# Fitting a minibinder to a surface of mixed chemistry

How can one small protein complement a site where nonpolar side chains, charged groups and exposed backbone lie close together? It has to cover the greasy patches without stranding polar groups away from water or a partner. Here the target is a pyridoxamine 5'-phosphate oxidase N-terminal domain-containing protein from Actinomycetes, and the binder has 71 residues and three helices.

Target sequence: MTPTTEFLFRPEDATPMSTDEADLMPWPAAAEQFAAAPKYWLATGRADGRPHVMPVLGVWLGATLAISCRPGSVKGRNLLRDGAGGGGHCVVTAATDLGDLVLEGTARHVTGLARQDAVAAAFAATYDWRFALRDGRIFDDSLPGSPEYAFFEITLAKAFGYGPDGLTATRWRF

Starting binder: MTEEEKKFLRNTHVLIDTLKDTDKPIEEFPLDELEIIHKVLKEMSKEEADRFIEFLKGIVPDEVIEEIRKY

Predicted complex (target, then binder):
Amino acid sequence: MTPTTEFLFRPEDATPMSTDEADLMPWPAAAEQFAAAPKYWLATGRADGRPHVMPVLGVWLGATLAISCRPGSVKGRNLLRDGAGGGGHCVVTAATDLGDLVLEGTARHVTGLARQDAVAAAFAATYDWRFALRDGRIFDDSLPGSPEYAFFEITLAKAFGYGPDGLTATRWRF
Amino acid sequence: MTEEEKKFLRNTHVLIDTLKDTDKPIEEFPLDELEIIHKVLKEMSKEEADRFIEFLKGIVPDEVIEEIRKY
């Protein structure tokens, strides 16, 4: 699935940015860089509208990014609250060798058993982080008290890439 | 990533997520959460712990950092 790829700026507003279509960052290259990032920054909204930004670990399942957090954390509470209302809007960023990458999307609480297995397998493969899954609940038995975790899966709506030399800005629409 | 880098990232995330709220005073942290912090810090070398503490500056309150340093 290939998103629409376009310049972020109109040609008349682009100076000094490139207007050569060959300089646009193809989504497969950006996706590879996103997938290779060791960690991400996740922005969520609080109930009163104030933003919250924290580092997260993330794993890719095809075209979606999954994250893990304690459900009682600020980001966990934000996503659970917004998801119950049909929202869950969030932003994920990473700095990469190809530039600064920004993903806008929506997070969905992962409650299906097969999908939980897939996310847990990806965390084991990417970070050697092994979750214990018990009847729809997720725990880390390696930690005192076997703390419970929640998985959220983020579906992309738009992405932006800003090249490291400041001369290329790409937008992807999914 | 190397196995050491994977461990550092995993442990860093556990500490950040366990803290729950950057504005919470240390006396409001339950003992079992502090025990998680202790376990993770004991697995770090001194150099890794120092890097982690530098990373935490600006994310969690300074009194939480000082309590972490006692371990």
């Amino acid at each position: 699935m290939t998103p629409t790829t376009e310049f972020l700026f109109r040609p008349e507003d682009a100076t000094p940015m490139s207007t050569d279509e060959a300089d646009l960052m193809p989504w497969p290259a950006a996706a590879e860089q996103f997938a290779a990032a060791p960690k991400y920054w996740l922005a969520t909204g609080r109930a009163d509208g104030r933003p919250h930004v924290m580092p997260v670990l993330g794993v890719w399942l095809g075209a979606t990014l999954a994250i893990s957090c304690r459900p009682g954390s600020v980001k966990g509470r934000n996503l659970l609250r917004d998801g119950a209302g049909g929202g869950g809007h969030c932003v994920v960023t990473a700095a990469t060798d190809l530039g600064d990458l920004v993903l806008e999307g929506t997070a969905r609480h992962v409650t299906g058993l097969a999908r939980q297995d897939a996310v847990a397998a990806a965390f084991a493969a990417t970070y050697d982080w092994r979750f214990a899954l018990r009847d729809g609940r997720i725990f880390d038995d390696s930690l005192p008290g076997s703390p419970e975790y929640a998985f959220f899966e983020i579906t992309l709506a738009k992405a932006f890439g800003y090249g490291p030399d400041g001369l290329t800005a790409t937008r992807w629409r999914f | 990533m190397t196995e050491e880098e994977k461990k550092f990232l995993r442990n860093t995330h556990v500490l950040i997520d366990t803290l729950k709220d950057t504005d919470k005073p240390i006396e409001e942290f339950p003992l079992d959460e502090l025990e998680i912090i202790h376990k993770v810090l004991k697995e770090m070398s001194k150099e890794e712990a120092d890097r982690f503490i530098e990373f935490l500056k600006g994310i969690v309150p300074d009194e939480v950092i000082e309590e972490i340093r006692k371990y």

All structures and outcomes here are computed predictions, untested by experiment. Each trial edits the running best, which is initially the starting binder. Residues belong to the binder unless identified as the target's.

## 1. H13F and K20F

Do H13F and K20F, both in helix 1, help, hurt or make no difference?

They help predicted binding. H13 lies against target V56, L57 and W129 and hydrogen-bonds to the backbone of target S68. F13 gives up that bond but keeps the other neighbours and adds target K39 and P55, so a nonpolar ring plausibly suits this patch.

K20F removes a positive charge near target R70, along with a backbone hydrogen bond to target V74, and the new ring only grazes target M54. Meanwhile, D21 gains a hydrogen bond to target H52. Neither edit can be credited alone, and both enter the running best.

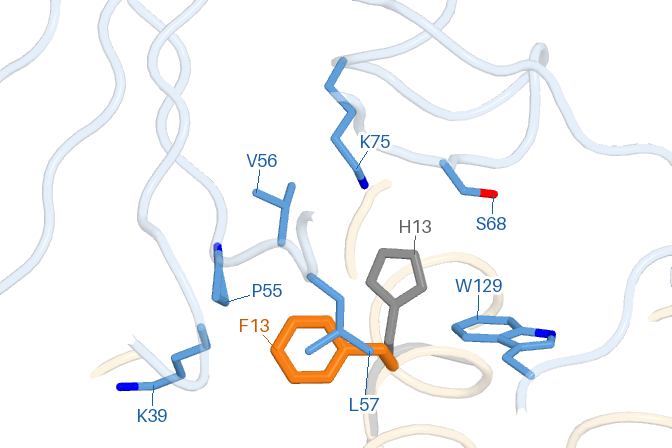
H13F is shown with the old side chain in gray, the new one in orange and target residues, including P55, V56, L57 and W129, in blue. Throughout, dashed lines are the polar contacts of just the one model drawn; only those that persist from model to model count as bonds in the text.

## 2. I36K

Does I36K, in helix 2, hurt or help binding?

It hurts badly in the prediction. I36 rests against target L143, P144 and P147, a nonpolar loop surface where burying a lysine's charge would probably be costly. The variant cannot be placed reliably on the target, so its contacts are unknown. The edit is dropped.

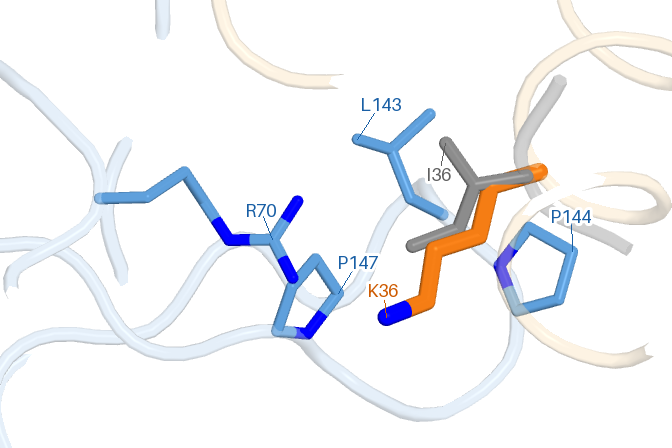
I36K is shown with target R70, L143, P144 and P147.

## 3. T22Y and I36Y

Do T22Y, in the loop after helix 1, and I36Y affect how the binder binds?

They seem to: predicted binding weakens sharply, again with no trustworthy placement. T22 only brushes target V74, whereas I36 nestles against target L143, P144 and P147. Tyrosine may be too bulky for that spot, although T22Y could share the blame. The running best stands.

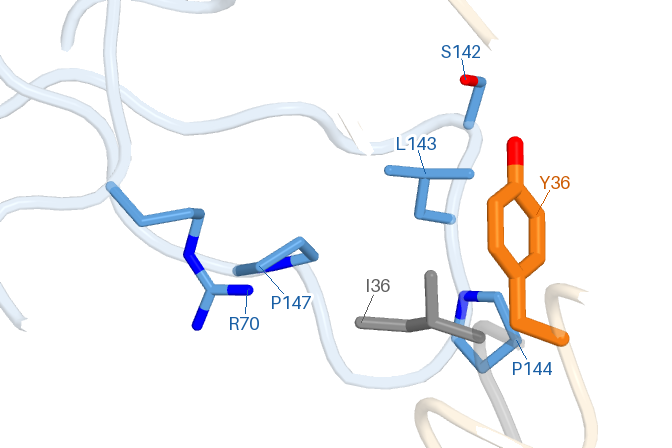
I36Y, overlaid on the earlier design's pose, appears with target R70, S142, L143, P144 and P147.

## 4. F52L

Is F52L, in helix 3, helpful, harmful or neutral?

It is predicted to help. Neither side chain keeps in contact with the target, so the effect is presumably indirect, perhaps through the way the helices settle together. Elsewhere, I16 meets target M54 and D23 gains a salt bridge to target R46, while K6 lets go of target A125 and T126. The edit is carried forward.

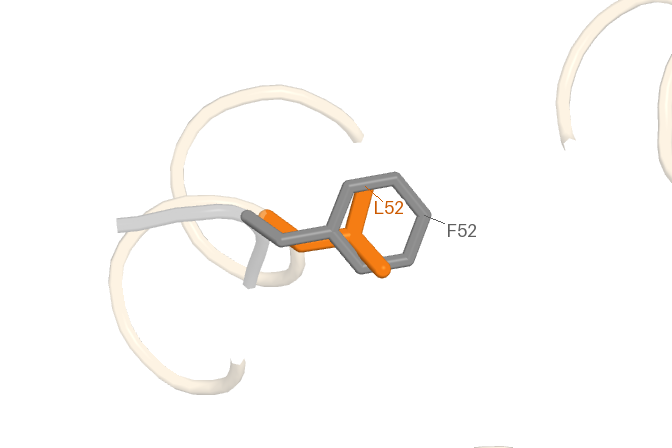
F52L is shown with no target residue near enough to draw.

## 5. D17Q, D21Y and D23Q

Do D17Q in helix 1, with D21Y and D23Q in the following loop, hurt or help?

They hurt modelled binding. D17 and D21 form salt bridges with target K75, and D23 with target R46 and R77. The neutral replacements lose them all. Q17 instead hydrogen-bonds to the backbone of target S68, Y21 lies against target R70, G72 and S73, and Q23 makes only glancing contact. This basic region appears to prefer acids, though the trial cannot say which matters most. None of the edits is kept.

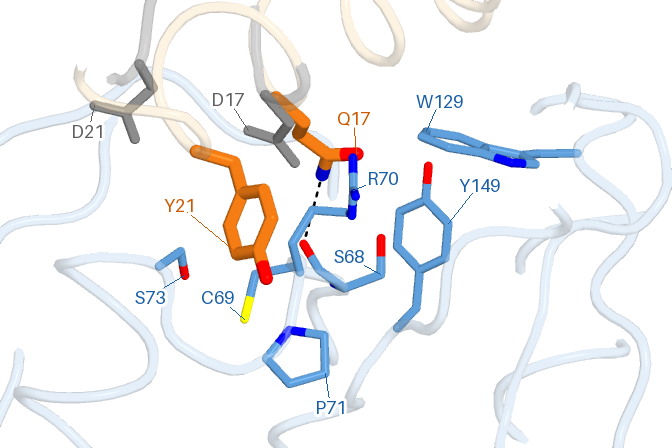
D21Y and D17Q, with the old binder overlaid on the new pose, appear among target residues including S68, C69, R70 and S73.

## 6. T12S, F29L and E33D

Does binding change with T12S in helix 1, F29L in a loop and E33D in helix 2?

It seems to: computed binding improves. E33 hardly meets target R70, but D33 forms a salt bridge with it, suggesting that the shorter acid holds its charge in a better place. D23 loses its bridge to target R46. Positions 12 and 29 have no lasting target contact before or after, yet could contribute through the fold. All three edits join the running best.

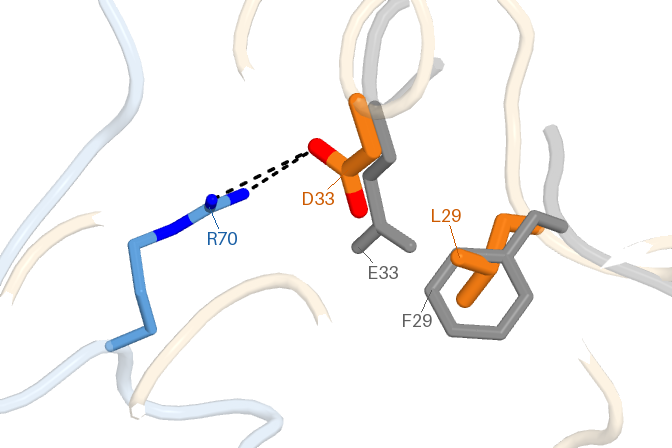
E33D and F29L are shown with target R70.

## 7. F13V

How does F13V, in helix 1, rate: helpful, harmful or neutral?

It is roughly neutral in the prediction. Valine keeps the contacts with target V56, L57 and W129 but does not reach target K39 or P55. Among other shifts, L9 picks up target K39. A smaller nonpolar side chain therefore appears sufficient here. The running best retains F13.

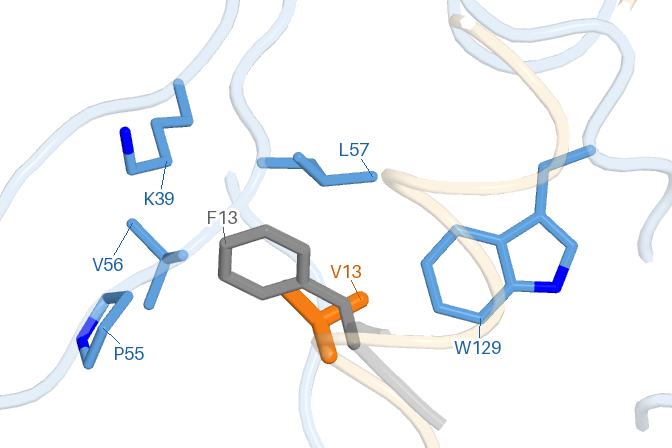
F13V is shown with target K39, P55, V56, L57 and W129.

## 8. M1G, R10K and I36L

Do M1G at the N terminus, R10K in helix 1 and I36L in helix 2 hurt or help?

They hurt predicted binding severely. Glycine loses M1's contacts with target T126 and Y127. R10 hydrogen-bonds to the backbone of target Y127 and D128 and pairs with the latter's charge. K10 stays against target W129 but turns toward target D140 and S142. L36 touches the same residues as I36, although its different branching may alter the fit. The cause cannot be pinned on one edit, and all are discarded.

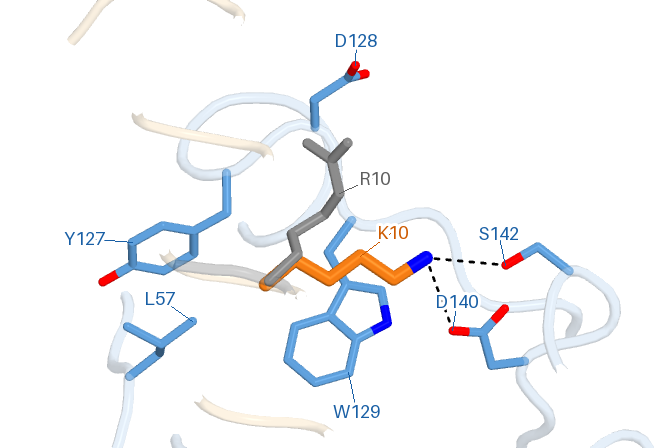
R10K is shown with target L57, Y127, D128, W129, D140 and S142.

## 9. R10Y

Does R10Y affect how the binder holds the target?

It doesn't appear to: predicted binding is about the same. Tyrosine gives up arginine's bonds to target Y127 and D128, but still lies against target W129 and hydrogen-bonds to target D140 and S142. Its flat ring and polar tip may make up for what is lost. R10 stays in the running best.

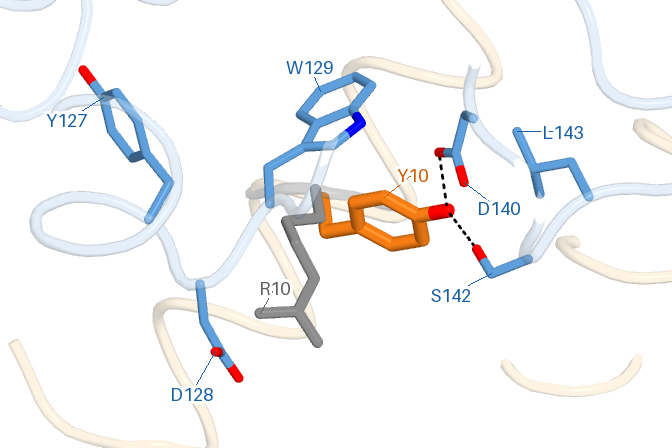
R10Y is shown with target Y127, D128, W129, D140, S142 and L143.

## 10. M1L

Does M1L help, hurt or leave binding alone?

It hurts, according to the model. M1 spans target T126 and Y127, whereas leucine reaches only the tyrosine. Methionine's longer, more flexible chain may follow this surface better, though so small a change in contacts is thin evidence. M1 is retained.

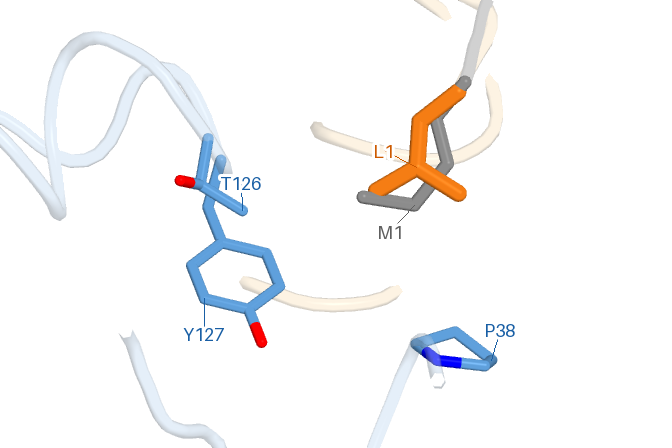
M1L is shown with target P38, T126 and Y127.

## 11. T18E

Is binding hurt or helped by T18E, in helix 1?

It is predicted to be hurt. T18 scarcely reaches target R70, while glutamate lies against it and forms a salt bridge, so the contacts do not explain the result. One possibility is that another acid crowds D17 and D33, which already engage that arginine. The edit is dropped.

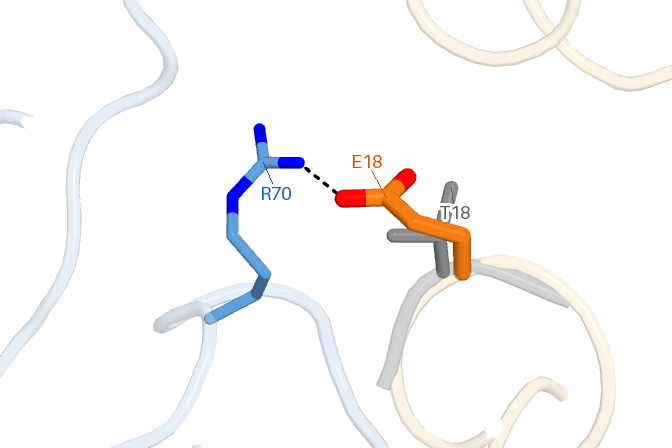
T18E is shown with target R70.

## 12. D23E

Does the loop edit D23E have any effect on binding?

It doesn't appear to in the prediction. Either acid forms a salt bridge with target R77, and the loop can probably absorb the extra length. The running best keeps D23.

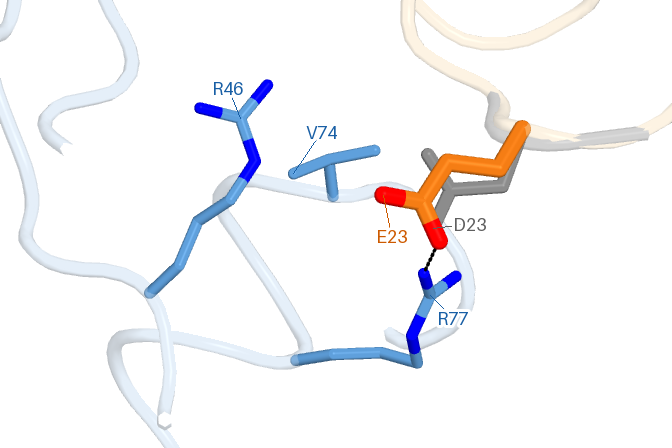
D23E is shown with target R46, V74 and R77.

## 13. M44E

Is M44E, in helix 2, a help, a hindrance or neither?

It helps computed binding. Neither residue makes a persistent contact with the target. Elsewhere, Y71 comes to rest on target P144, while M1 leaves target T126 and F55 leaves target K39 and P55. These shifts suggest an indirect effect but do not clearly explain the gain. E44 enters the running best.

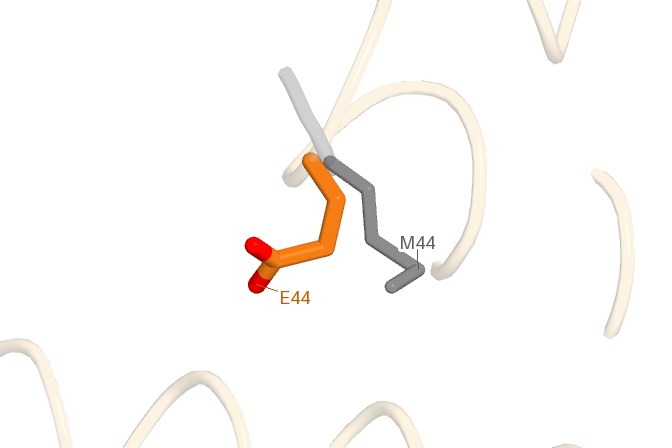
M44E is shown with no target residue close enough to include.

## 14. Y71L

Does Y71L, at the C terminus, hurt or help?

It hurts predicted binding. Both side chains touch target P144, so no partner is lost. Aromatic rings often stack well against proline, and leucine may be a poorer substitute for that flat face. Y71 stays.

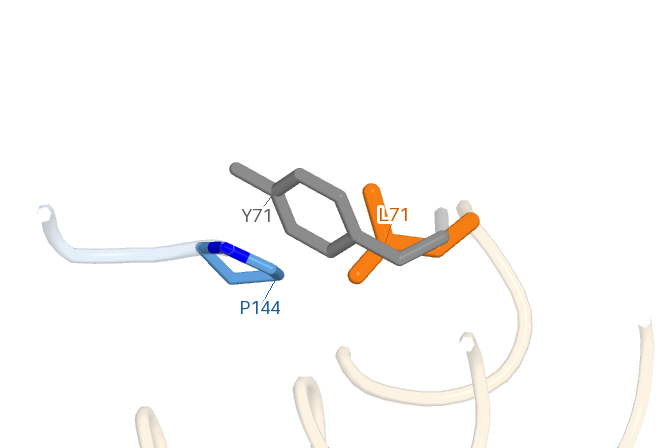
Y71L is shown with target P144.

## 15. V14L, T22W and E35I

Do V14L in helix 1, T22W in the loop and E35I in helix 2 affect binding?

They seem to: modelled binding weakens greatly. L14 keeps valine's contacts with target W129 and L143, and I35 stays on target P144. Where T22 skims target V74, however, W22 presses against target R70, G72 and S73. D17 also loses its hold on target C69 and R70, including a hydrogen bond to the backbone. Added bulk may displace that aspartate, but no single edit is isolated. The running best is unchanged.

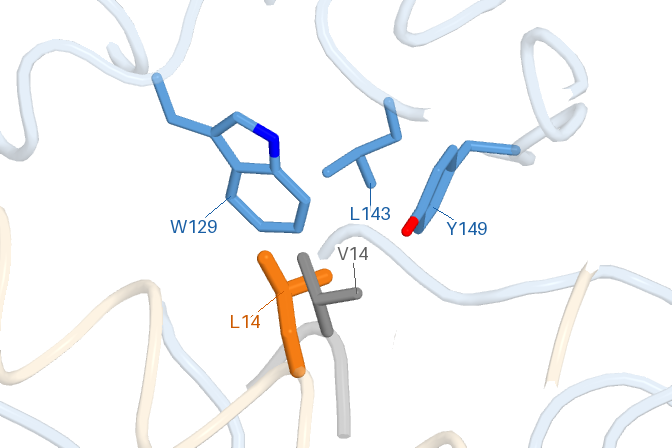
V14L is shown with target W129, L143 and Y149.

## 16. D21N, D32P and E35D

Do D21N in the loop, with D32P and E35D in helix 2, hurt or help?

They are predicted to hurt a great deal. D21 hydrogen-bonds to target H52 and the backbone of target V74 and K75, and pairs with that lysine's charge. Uncharged N21 trades this network for contacts with target R70 and S73, and D17 again parts from target C69 and R70.

Positions 32 and 35 keep their contacts around target P144, though proline could disturb the helix. The lost polar network is a plausible cause, but the other edits may contribute. None is carried forward.

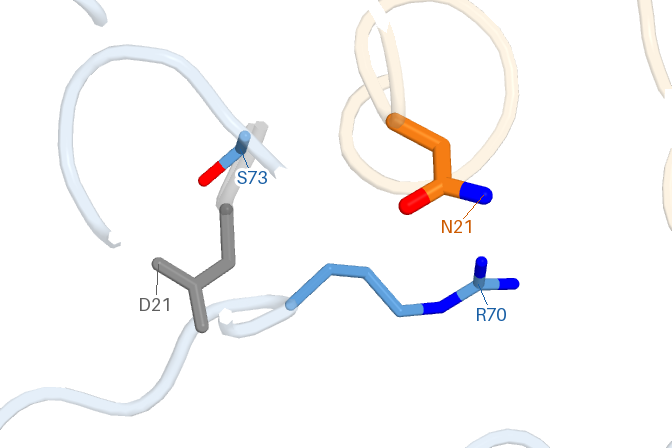
D21N, with the old binder overlaid on the new pose, appears beside target R70 and S73.

## 17. D23E

With E44 now in place, does D23E affect binding?

It doesn't appear to: the prediction is again about level. E23 preserves the salt bridge with target R77 and adds contact with target V74, to no evident benefit. Either length of acid seems acceptable, and D23 remains.

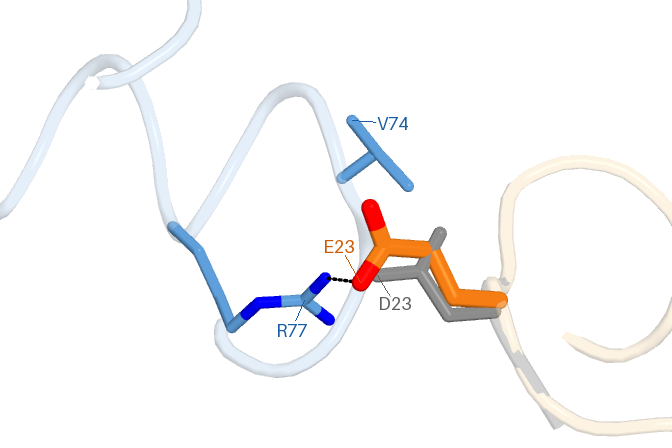
D23E is shown with target V74 and R77.

## The overall best and what the target wants

The overall best comes from trial 13 and carries T12S, H13F, K20F, F29L, E33D, M44E and F52L. It is predicted to bind far better than the starting design, and its interface is modelled with confidence.

Final binder: MTEEEKKFLRNSFVLIDTLFDTDKPIEELPLDDLEIIHKVLKEESKEEADRLIEFLKGIVPDEVIEEIRKY

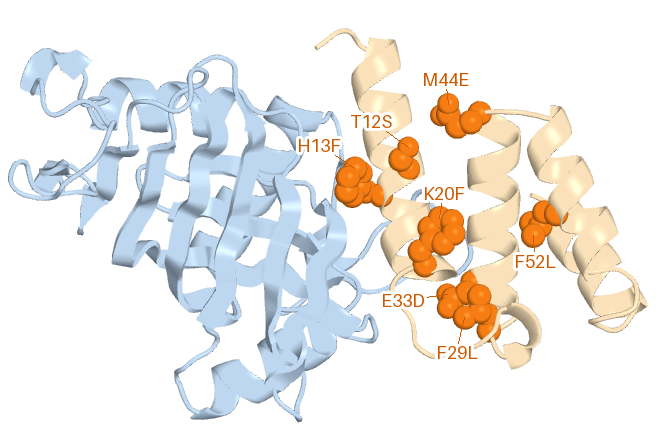
The final complex shows the target in pale blue and the binder in pale orange, with side chains that differ from the start as orange spheres.

The predictions favor nonpolar side chains along the middle of helix 1, where L9, F13, V14 and I16 cover the target surface around P55, L57 and W129. Phenylalanine and valine serve about equally at position 13. Position 10 accepts arginine or tyrosine, each combining contact with target W129 and hydrogen bonds nearby. On helix 2, the favored partner for target L143, P144 and P147 is I36. Every variant that replaces it fares far worse, although only lysine is tested alone. At the chain ends, M1 and Y71 are each preferred to leucine.

Against the target's basic region, the predictions favor well-placed acids: D17 and D21 facing target K75, D33 facing target R70, and either aspartate or glutamate at position 23 facing target R77. Much of this evidence comes from grouped edits. Away from the interface, L52 and E44 each improve predicted binding without a steady contact of their own.

The predictions argue against a positive charge at position 36, an extra acid at position 18, and combinations of edits that neutralize or displace D17 and D21.